Researcher: The target is Snaclec 3 from Sistrurus catenatus edwardsii: DCPSGWSSYEGHCYKPFNEPKNWDDAERFCLEQAKGGHLVSIESSEEADFVAQLVANNVRRGISYIWIGLRVQGEEKQCSTKWSDGSSVNYENWIEALSKTCLGLEQDTNHKWVNIYCGEINPFVCKA

The starting minibinder is: SADREFTRKLILMVVARLGSVEPEELKEAFELREKAKGYSPEERKQAMEEFVEEIARRRAAAAQ

The two are predicted to dock like this:
Amino acid sequence: DCPSGWSSYEGHCYKPFNEPKNWDDAERFCLEQAKGGHLVSIESSEEADFVAQLVANNVRRGISYIWIGLRVQGEEKQCSTKWSDGSSVNYENWIEALSKTCLGLEQDTNHKWVNIYCGEINPFVCKA
Amino acid sequence: SADREFTRKLILMVVARLGSVEPEELKEAFELREKAKGYSPEERKQAMEEFVEEIARRRAAAAQ
């Protein structure tokens, strides 16, 4: 059974937190809240629907983004700086692209998954 | 696992290219993961690239 205030789905426990944090602080917070806790991972479309519903029911509509447990890792950053012809990506676009390496749900677009600057503070969903 | 890594990479490729993944596209990504379980590494790479191009084509068509 899930802790008080957490929702149960398919053998896991989920809780949205409205206190905004950057991606790294949110991930650490989830680890502190529950044994095995992390920012929510989503392994199926049915789980994605459940999480979207949980967010819709628990996060204020004016909030634009909610963190989920997906980000670009170091090796992907190294591989993303060149066009297929070997030329470098435009420097300003490259810097911006690398700064948006964490993913969240965008409320205004029916919970599309979007890339966001990892330092931005947002509500988030923990899964355990 | 290889299945979680496939889906993670695919989603990141779509987001890097197109800025977002819609719920219907996410469902298709999970379906491709299942089809790709028997694929060679080269076949997986090709399938991922084709998926991203197909999503790009659909969005371009819808914008017209």

Modeller: All structures and changes in binding here are computed predictions, not measurements.

Researcher: With the starting binder as the reference, what does Glu5His/Arg8Ile/Leu12Phe do?

Modeller: It scores below the reference. His5 removes a negative charge near the target's Glu76, but Ile8 gives up arginine's salt bridge to that residue and its hydrogen bond to the target's Arg71 backbone. Phe12 lies against target Val72 and Glu76. The lost polar bonds may outweigh the relieved repulsion.

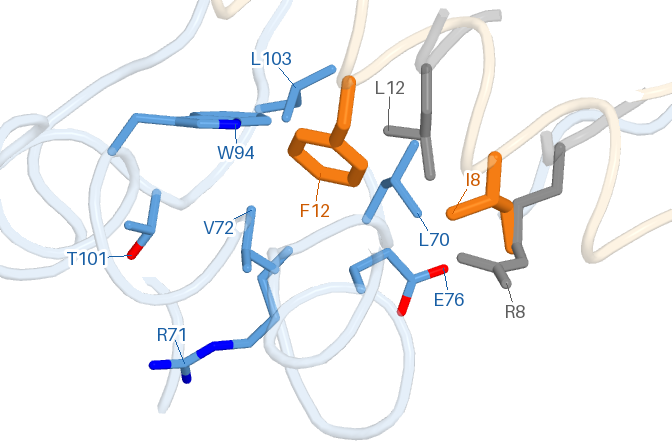
Leu12Phe and Arg8Ile near target Leu70, Val72 and Glu76, with old side chains gray, new ones orange and target residues blue. Each close-up shows one of several predicted models, with close polar atoms joined by dashes; only those that persist from model to model count as bonds in the text.

Researcher: What about Arg8Leu/Leu26Tyr/Phe30Gln?

Modeller: Predicted affinity falls sharply. The binder cannot be placed reliably, so its new contacts are unknown. The mutations disturb Arg8's salt bridge, Leu26's contact with target Trp113 and Phe30's cover of target Ile42 through Ser45 all at once.

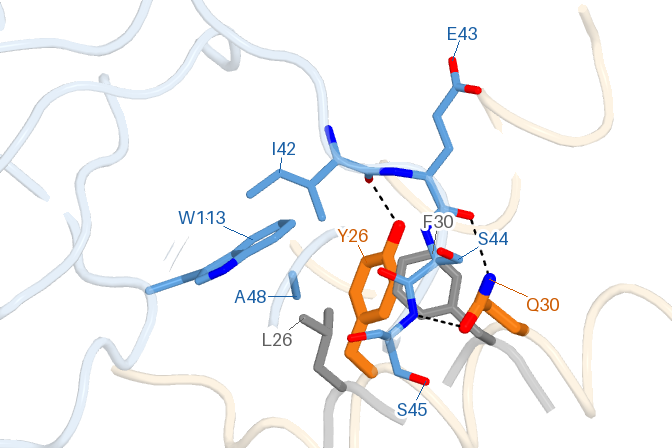
Phe30Gln and Leu26Tyr with target Ile42 through Ser45 and Trp113.

Researcher: And Val21Ile/Lys45Glu?

Modeller: This scores above the reference and replaces it. In the binder's loop, Ile21 keeps the backbone hydrogen bond to target Trp113 and now also packs against it, plausibly thanks to its extra carbon. Binder Leu12 and Val15 gain contacts with target Leu70 and Val114, respectively. Position 45, on the third helix, makes no lasting contact, though its contribution cannot be separated.

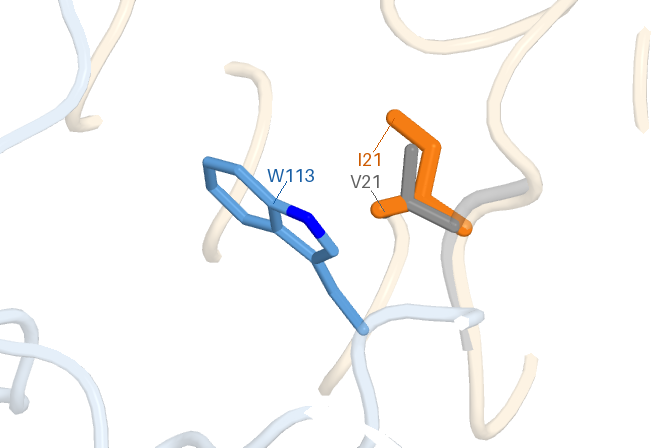
Val21Ile beside target Trp113.

Researcher: How does Arg4Tyr/Gly19Phe/Ser20Ile fare?

Modeller: It scores far below the reference, with no dependable pose. Tyrosine cannot reproduce Arg4's salt bridge to target Glu43. Gly19 only grazes target Trp113 through Asn115, and Ser20 meets target Lys112, so bulky replacements might crowd or reshape this loop.

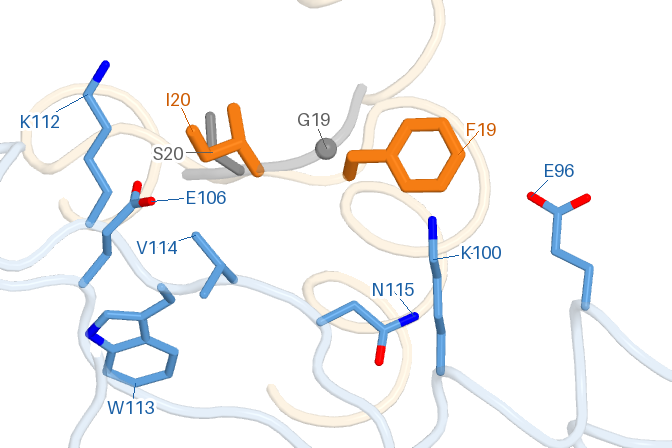
Ser20Ile and Gly19Phe with target Lys112 through Asn115.

Researcher: What comes of Ser20Asp/Phe30Tyr/Arg33Leu?

Modeller: It is expected to hurt. Asp20 gains a salt bridge to target Lys112, and Tyr30 a hydrogen bond to the target's Ile42 backbone. However, Leu33 loses the bond to the target's Glu43 backbone, and binder Ile11 and Val15 lose some packing. The new polar bonds apparently do not compensate.

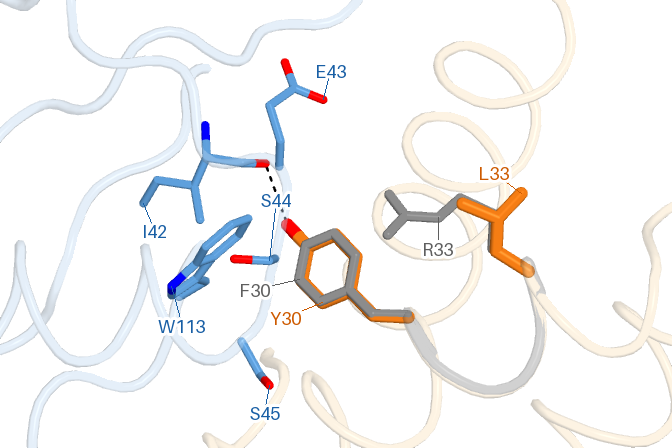
Phe30Tyr and Arg33Leu near target Ile42 through Ser45, with the old binder overlaid on the new pose.

Researcher: What does Leu12Met/Pro23Thr do?

Modeller: Predicted affinity drops steeply, and the binder's placement is uncertain. In the reference, Leu12 nestles among target Leu70, Val72 and Leu103, while Pro23 touches target Lys112. Flexible methionine may fit that hydrophobic patch less well, or losing proline may loosen the start of the second helix.

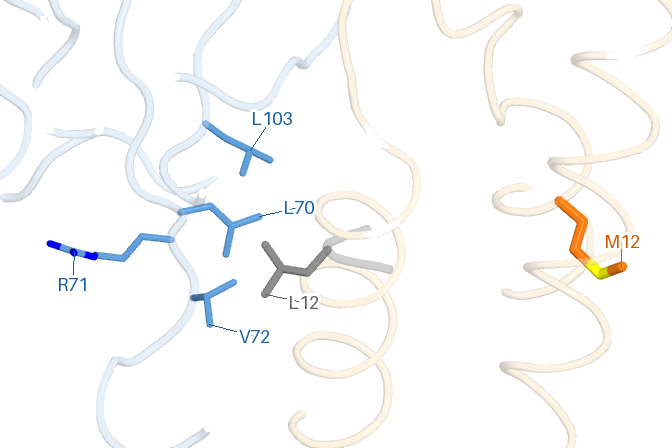
Leu12Met overlaid on the earlier pose, near target Leu70, Val72 and Leu103.

Researcher: And Arg8Ile/Ser20Met?

Modeller: That step scores far below the reference. Ile8 still touches target Leu70 and Met20 still touches target Lys112, but the salt bridge to target Glu76 disappears, as does binder Ile11's contact with Leu70. Hydrophobic contact alone seems a poor substitute for Arg8's charge.

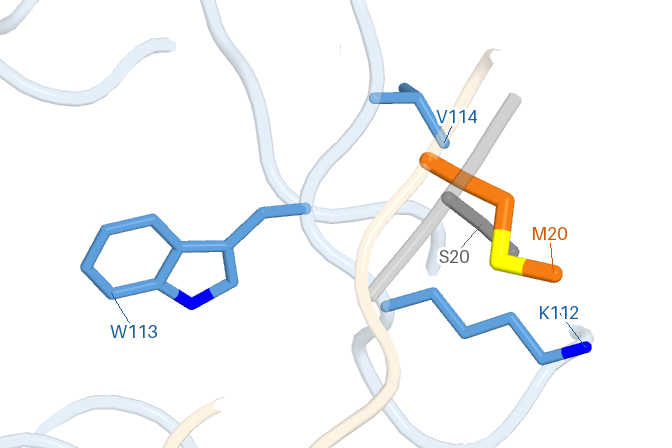
Ser20Met with target Lys112, Trp113 and Val114.

Researcher: How about Ala16Leu/Glu53Ala/Ile55Leu?

Modeller: Predicted affinity rises sharply, making this the reference. On the first helix, Ala16 hardly reaches target Asn115, whereas the longer leucine rests on target Val72. Binder Arg8 and Leu12 add contacts with target Gln73 and Glu76, respectively. Extended hydrophobic packing is the likeliest explanation, although the third-helix mutations could contribute without touching the target.

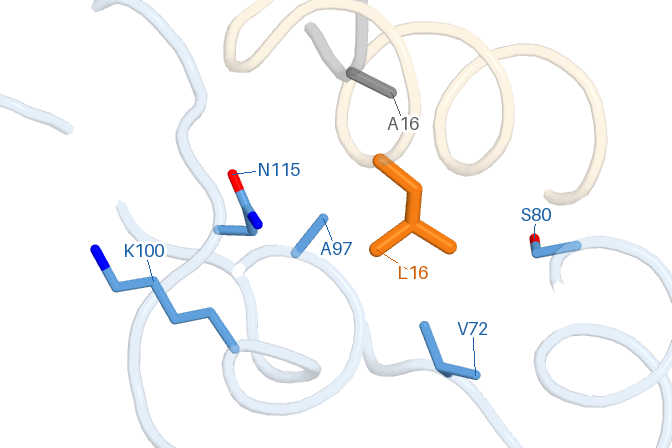
Ala16Leu among target Val72, Ser80 and Asn115.

Researcher: What happens with Arg17Leu/Phe30Ile?

Modeller: It scores below the reference. Leu17 gains packing against target Trp83 and Trp94, but Ile30 retains only Ser44 from the target stretch that phenylalanine covers. Binder Arg33 also loses its hydrogen bond, and binder Glu5 approaches the like-charged target Glu75. Losing the broad ring may cost more than Leu17 adds.

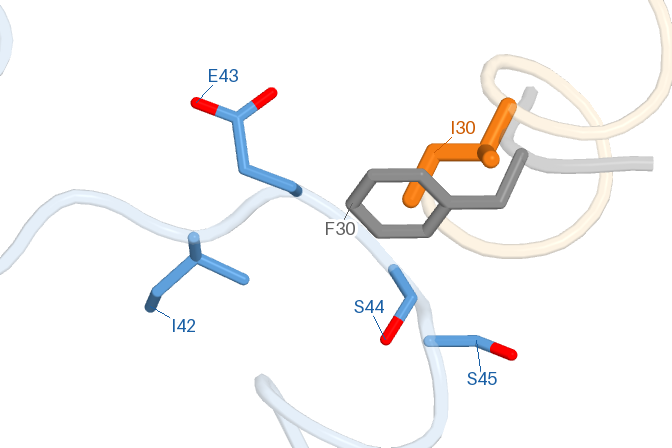
Phe30Ile beside target Ile42 through Ser45.

Researcher: And Leu12His/Leu26Met?

Modeller: This is expected to hurt badly, and no trustworthy pose emerges. Polar histidine probably suits the target's Leu70, Val72 and Leu103 patch poorly, but the leucine against target Trp113 changes too, so either mutation could be responsible.

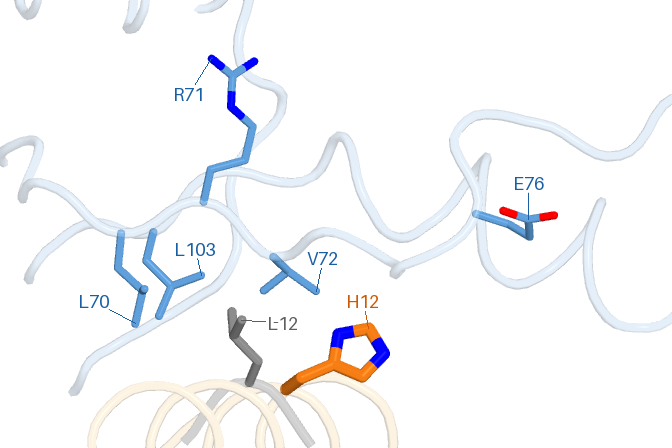
Leu12His with target Leu70, Val72, Glu76 and Leu103.

Researcher: Where does Arg4His/Ser20Leu/Leu26Val land?

Modeller: It scores far below the reference. His4 hydrogen-bonds to target Glu43 where arginine forms a salt bridge, and binder Arg8 slips off target Gln73. Leu20 and Val26 keep their respective target partners, Lys112 and Trp113. Weaker charge pairing may matter, but the contacts only partly explain so large a drop.

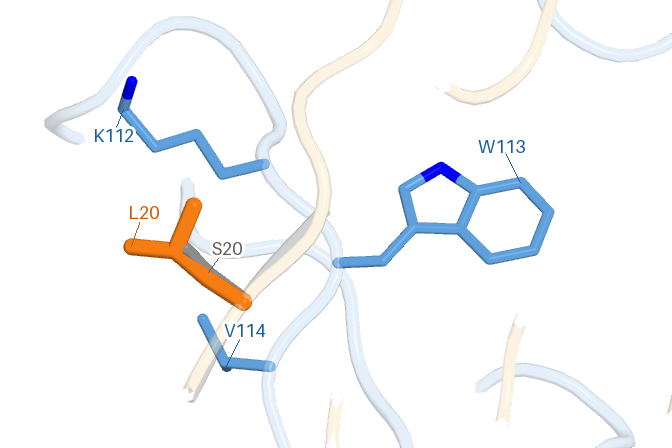
Ser20Leu near target Lys112, Trp113 and Val114.

Researcher: What about Arg8Asp/Leu16Val/Ile21Val?

Modeller: Predicted affinity falls a long way. Asp8 loses the bonds to target Arg71 and Glu76 and carries the same charge as the glutamate. Val16 scarcely reaches target Val72, and Val21 keeps only its backbone bond to target Trp113. Each side chain seems too short for its former role.

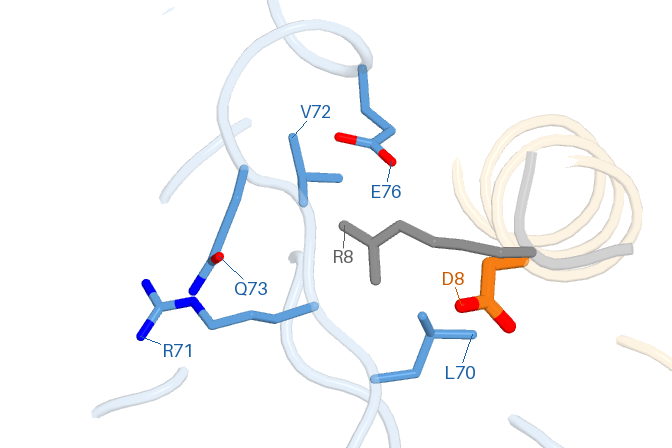
Arg8Asp with target Leu70, Arg71, Gln73 and Glu76.

Researcher: How does Leu12Arg/Lys27Leu/Arg33His compare?

Modeller: It scores far lower. Arg12 bonds to target Glu76 and the Arg71 backbone, but leaves target Val72 and Leu103. Binder Arg8 loses its Arg71 bond and pairs with target Glu43, while binder Arg4 loses that pairing. Leu27 still meets target Ser45, and His33 has no stable partner. The rearranged salt bridges apparently cannot offset the losses.

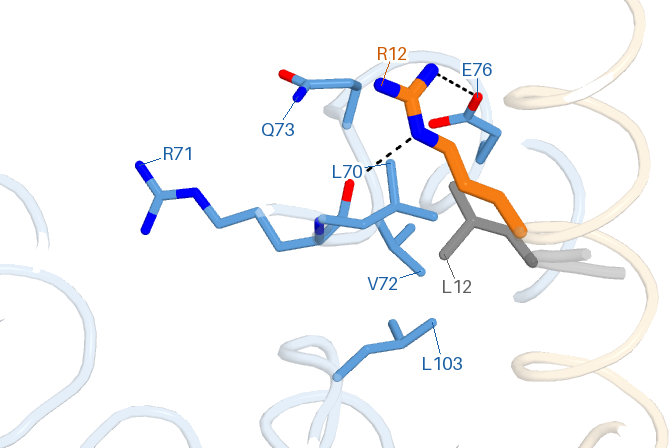
Leu12Arg among target Leu70, Arg71, Val72 and Glu76.

Researcher: And Leu16Glu/Glu45Gln/Met48Arg?

Modeller: A large fall in affinity is predicted. Glu16 leaves target Val72 and merely brushes target Asn115, and binder Arg8 loses its bond to the target backbone. Binder positions 45 and 48 stay off the interface, so a charge at the hydrophobic position 16 is the likeliest cause.

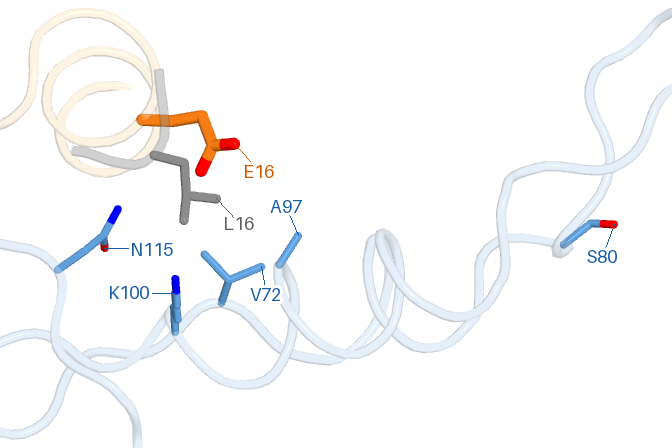
Leu16Glu near target Val72, Ser80 and Asn115.

Researcher: What does Arg8Ser/Val15Met/Glu49Val do?

Modeller: It is expected to hurt greatly. Met15 keeps valine's packing and adds a hydrogen bond from its backbone to target Asn115, while Val49 gives up only a glancing contact with target Trp83. Ser8, however, loses hold of the target, and binder Leu12 leaves target Glu76 and Leu103. This suggests Arg8 helps seat the first helix.

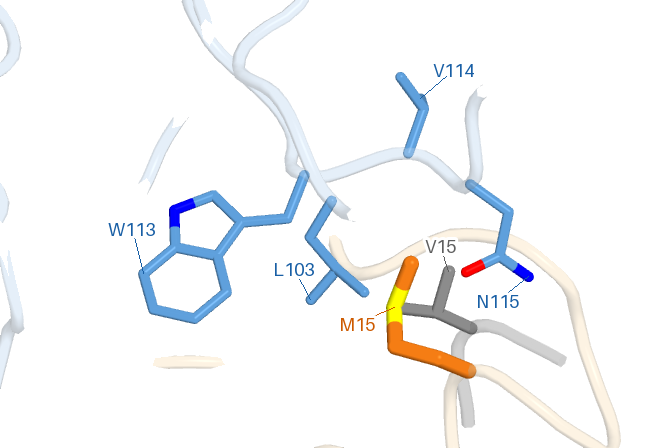
Val15Met with target Leu103, Val114 and Asn115.

Researcher: What about Leu12Arg/Leu26Asp/Phe30Lys?

Modeller: It scores far below the reference and yields no reliable pose. Hydrophobic residues facing the target's Leu70 patch, Trp113 and Ile42 through Ser45 all become charged. Burying those charges would probably be costly, since they must shed water.

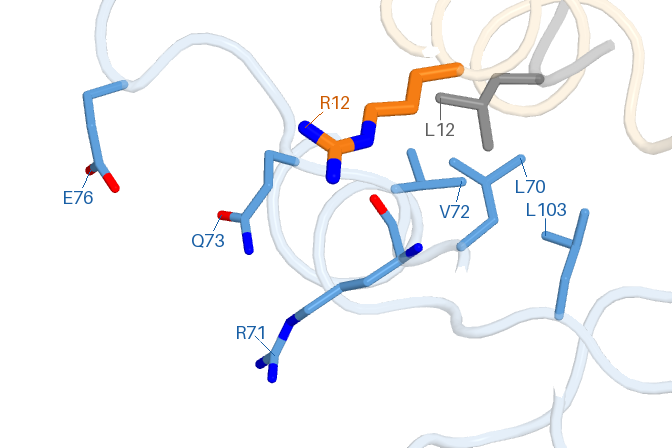
Leu12Arg with target Leu70, Val72, Glu76 and Leu103.

Researcher: And Arg4His/Phe30Ser?

Modeller: Predicted affinity falls steeply. His4 only skims target Glu43, and the small Ser30 makes no lasting contact. Binder Arg33 loses its hydrogen bond, and binder Ile11 leaves target Leu70. Together, the mutations seem to release the region around Glu43.

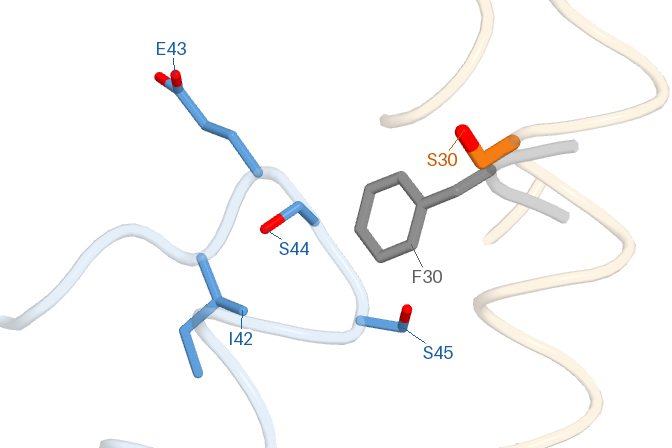
Phe30Ser beside target Ile42 through Ser45.

Researcher: How does Ile21Val/Lys27Ile fare?

Modeller: This step scores below the reference. Val21 retains the backbone bond to target Trp113 without the packing, and Ile27 hardly reaches target Ser45, on which lysine rests. That fits a preference for longer side chains here, though neither mutation is isolated.

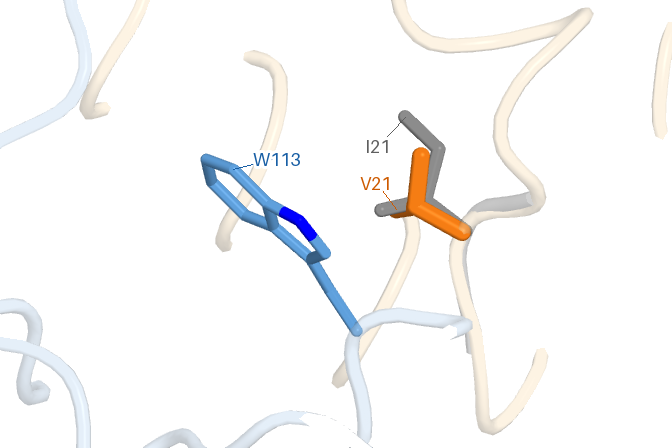
Ile21Val beside target Trp113.

Researcher: What comes of Thr7Ser/Glu34Asp/Met48Arg?

Modeller: It is expected to help, and becomes the reference. None of these positions holds a steady target contact before or after. Binder Arg8 even loses packing on target Gln73, and binder Glu22 its salt bridge to target Lys112, so the contacts do not explain the gain.

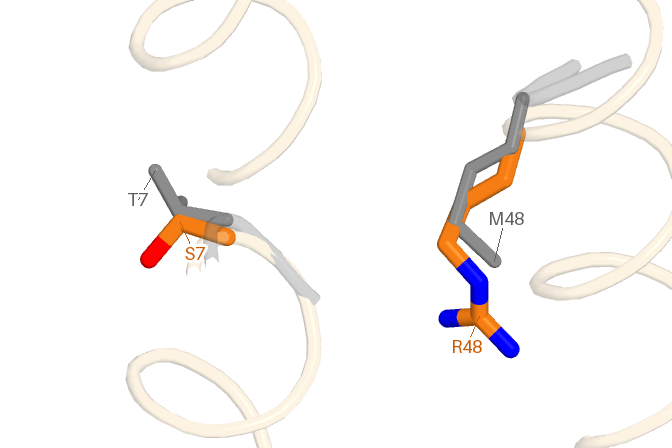
Thr7Ser and Met48Arg, with no target residue close enough to show.

Researcher: Which design is best overall?

Modeller: That reference, which scores far above the start, carries Val21Ile/Lys45Glu, Ala16Leu/Glu53Ala/Ile55Leu and Thr7Ser/Glu34Asp/Met48Arg: SADREFSRKLILMVVLRLGSIEPEELKEAFELRDKAKGYSPEEREQAREEFVAELARRRAAAAQ

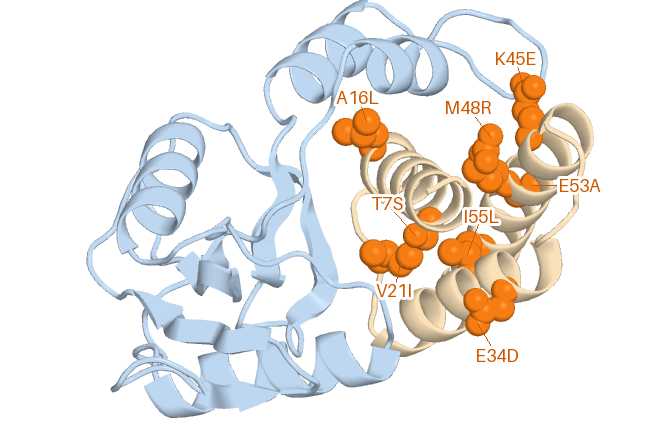
The final complex, with the target pale blue, the binder pale orange and side chains that differ from the start as orange spheres.

Researcher: What does this target want from a binder?

Modeller: The mutations come in groups, so individual preferences are inferred. On the first helix, the predictions favor a hydrophobic face of Ile11, Leu12, Val15 and Leu16 against target Leu70, Val72, Leu103 and Trp113 through Asn115. Beside it, they favor long, positive side chains, with Arg4 reaching target Glu43 and Arg8 reaching target Glu76.

In the loop and second helix, they favor Ile21 and Leu26 against target Trp113, with Ile21's backbone hydrogen bond intact. Phe30's ring covers target Glu43 through Ser45, alongside Arg33's bond to that backbone.

Designs score lower when they replace those arginines, shorten the side chains at 16, 21 or 30, put polar or charged groups on the hydrophobic face, or add bulk at 19 and 20. A new salt bridge or hydrogen bond is not expected to help if it costs these established contacts.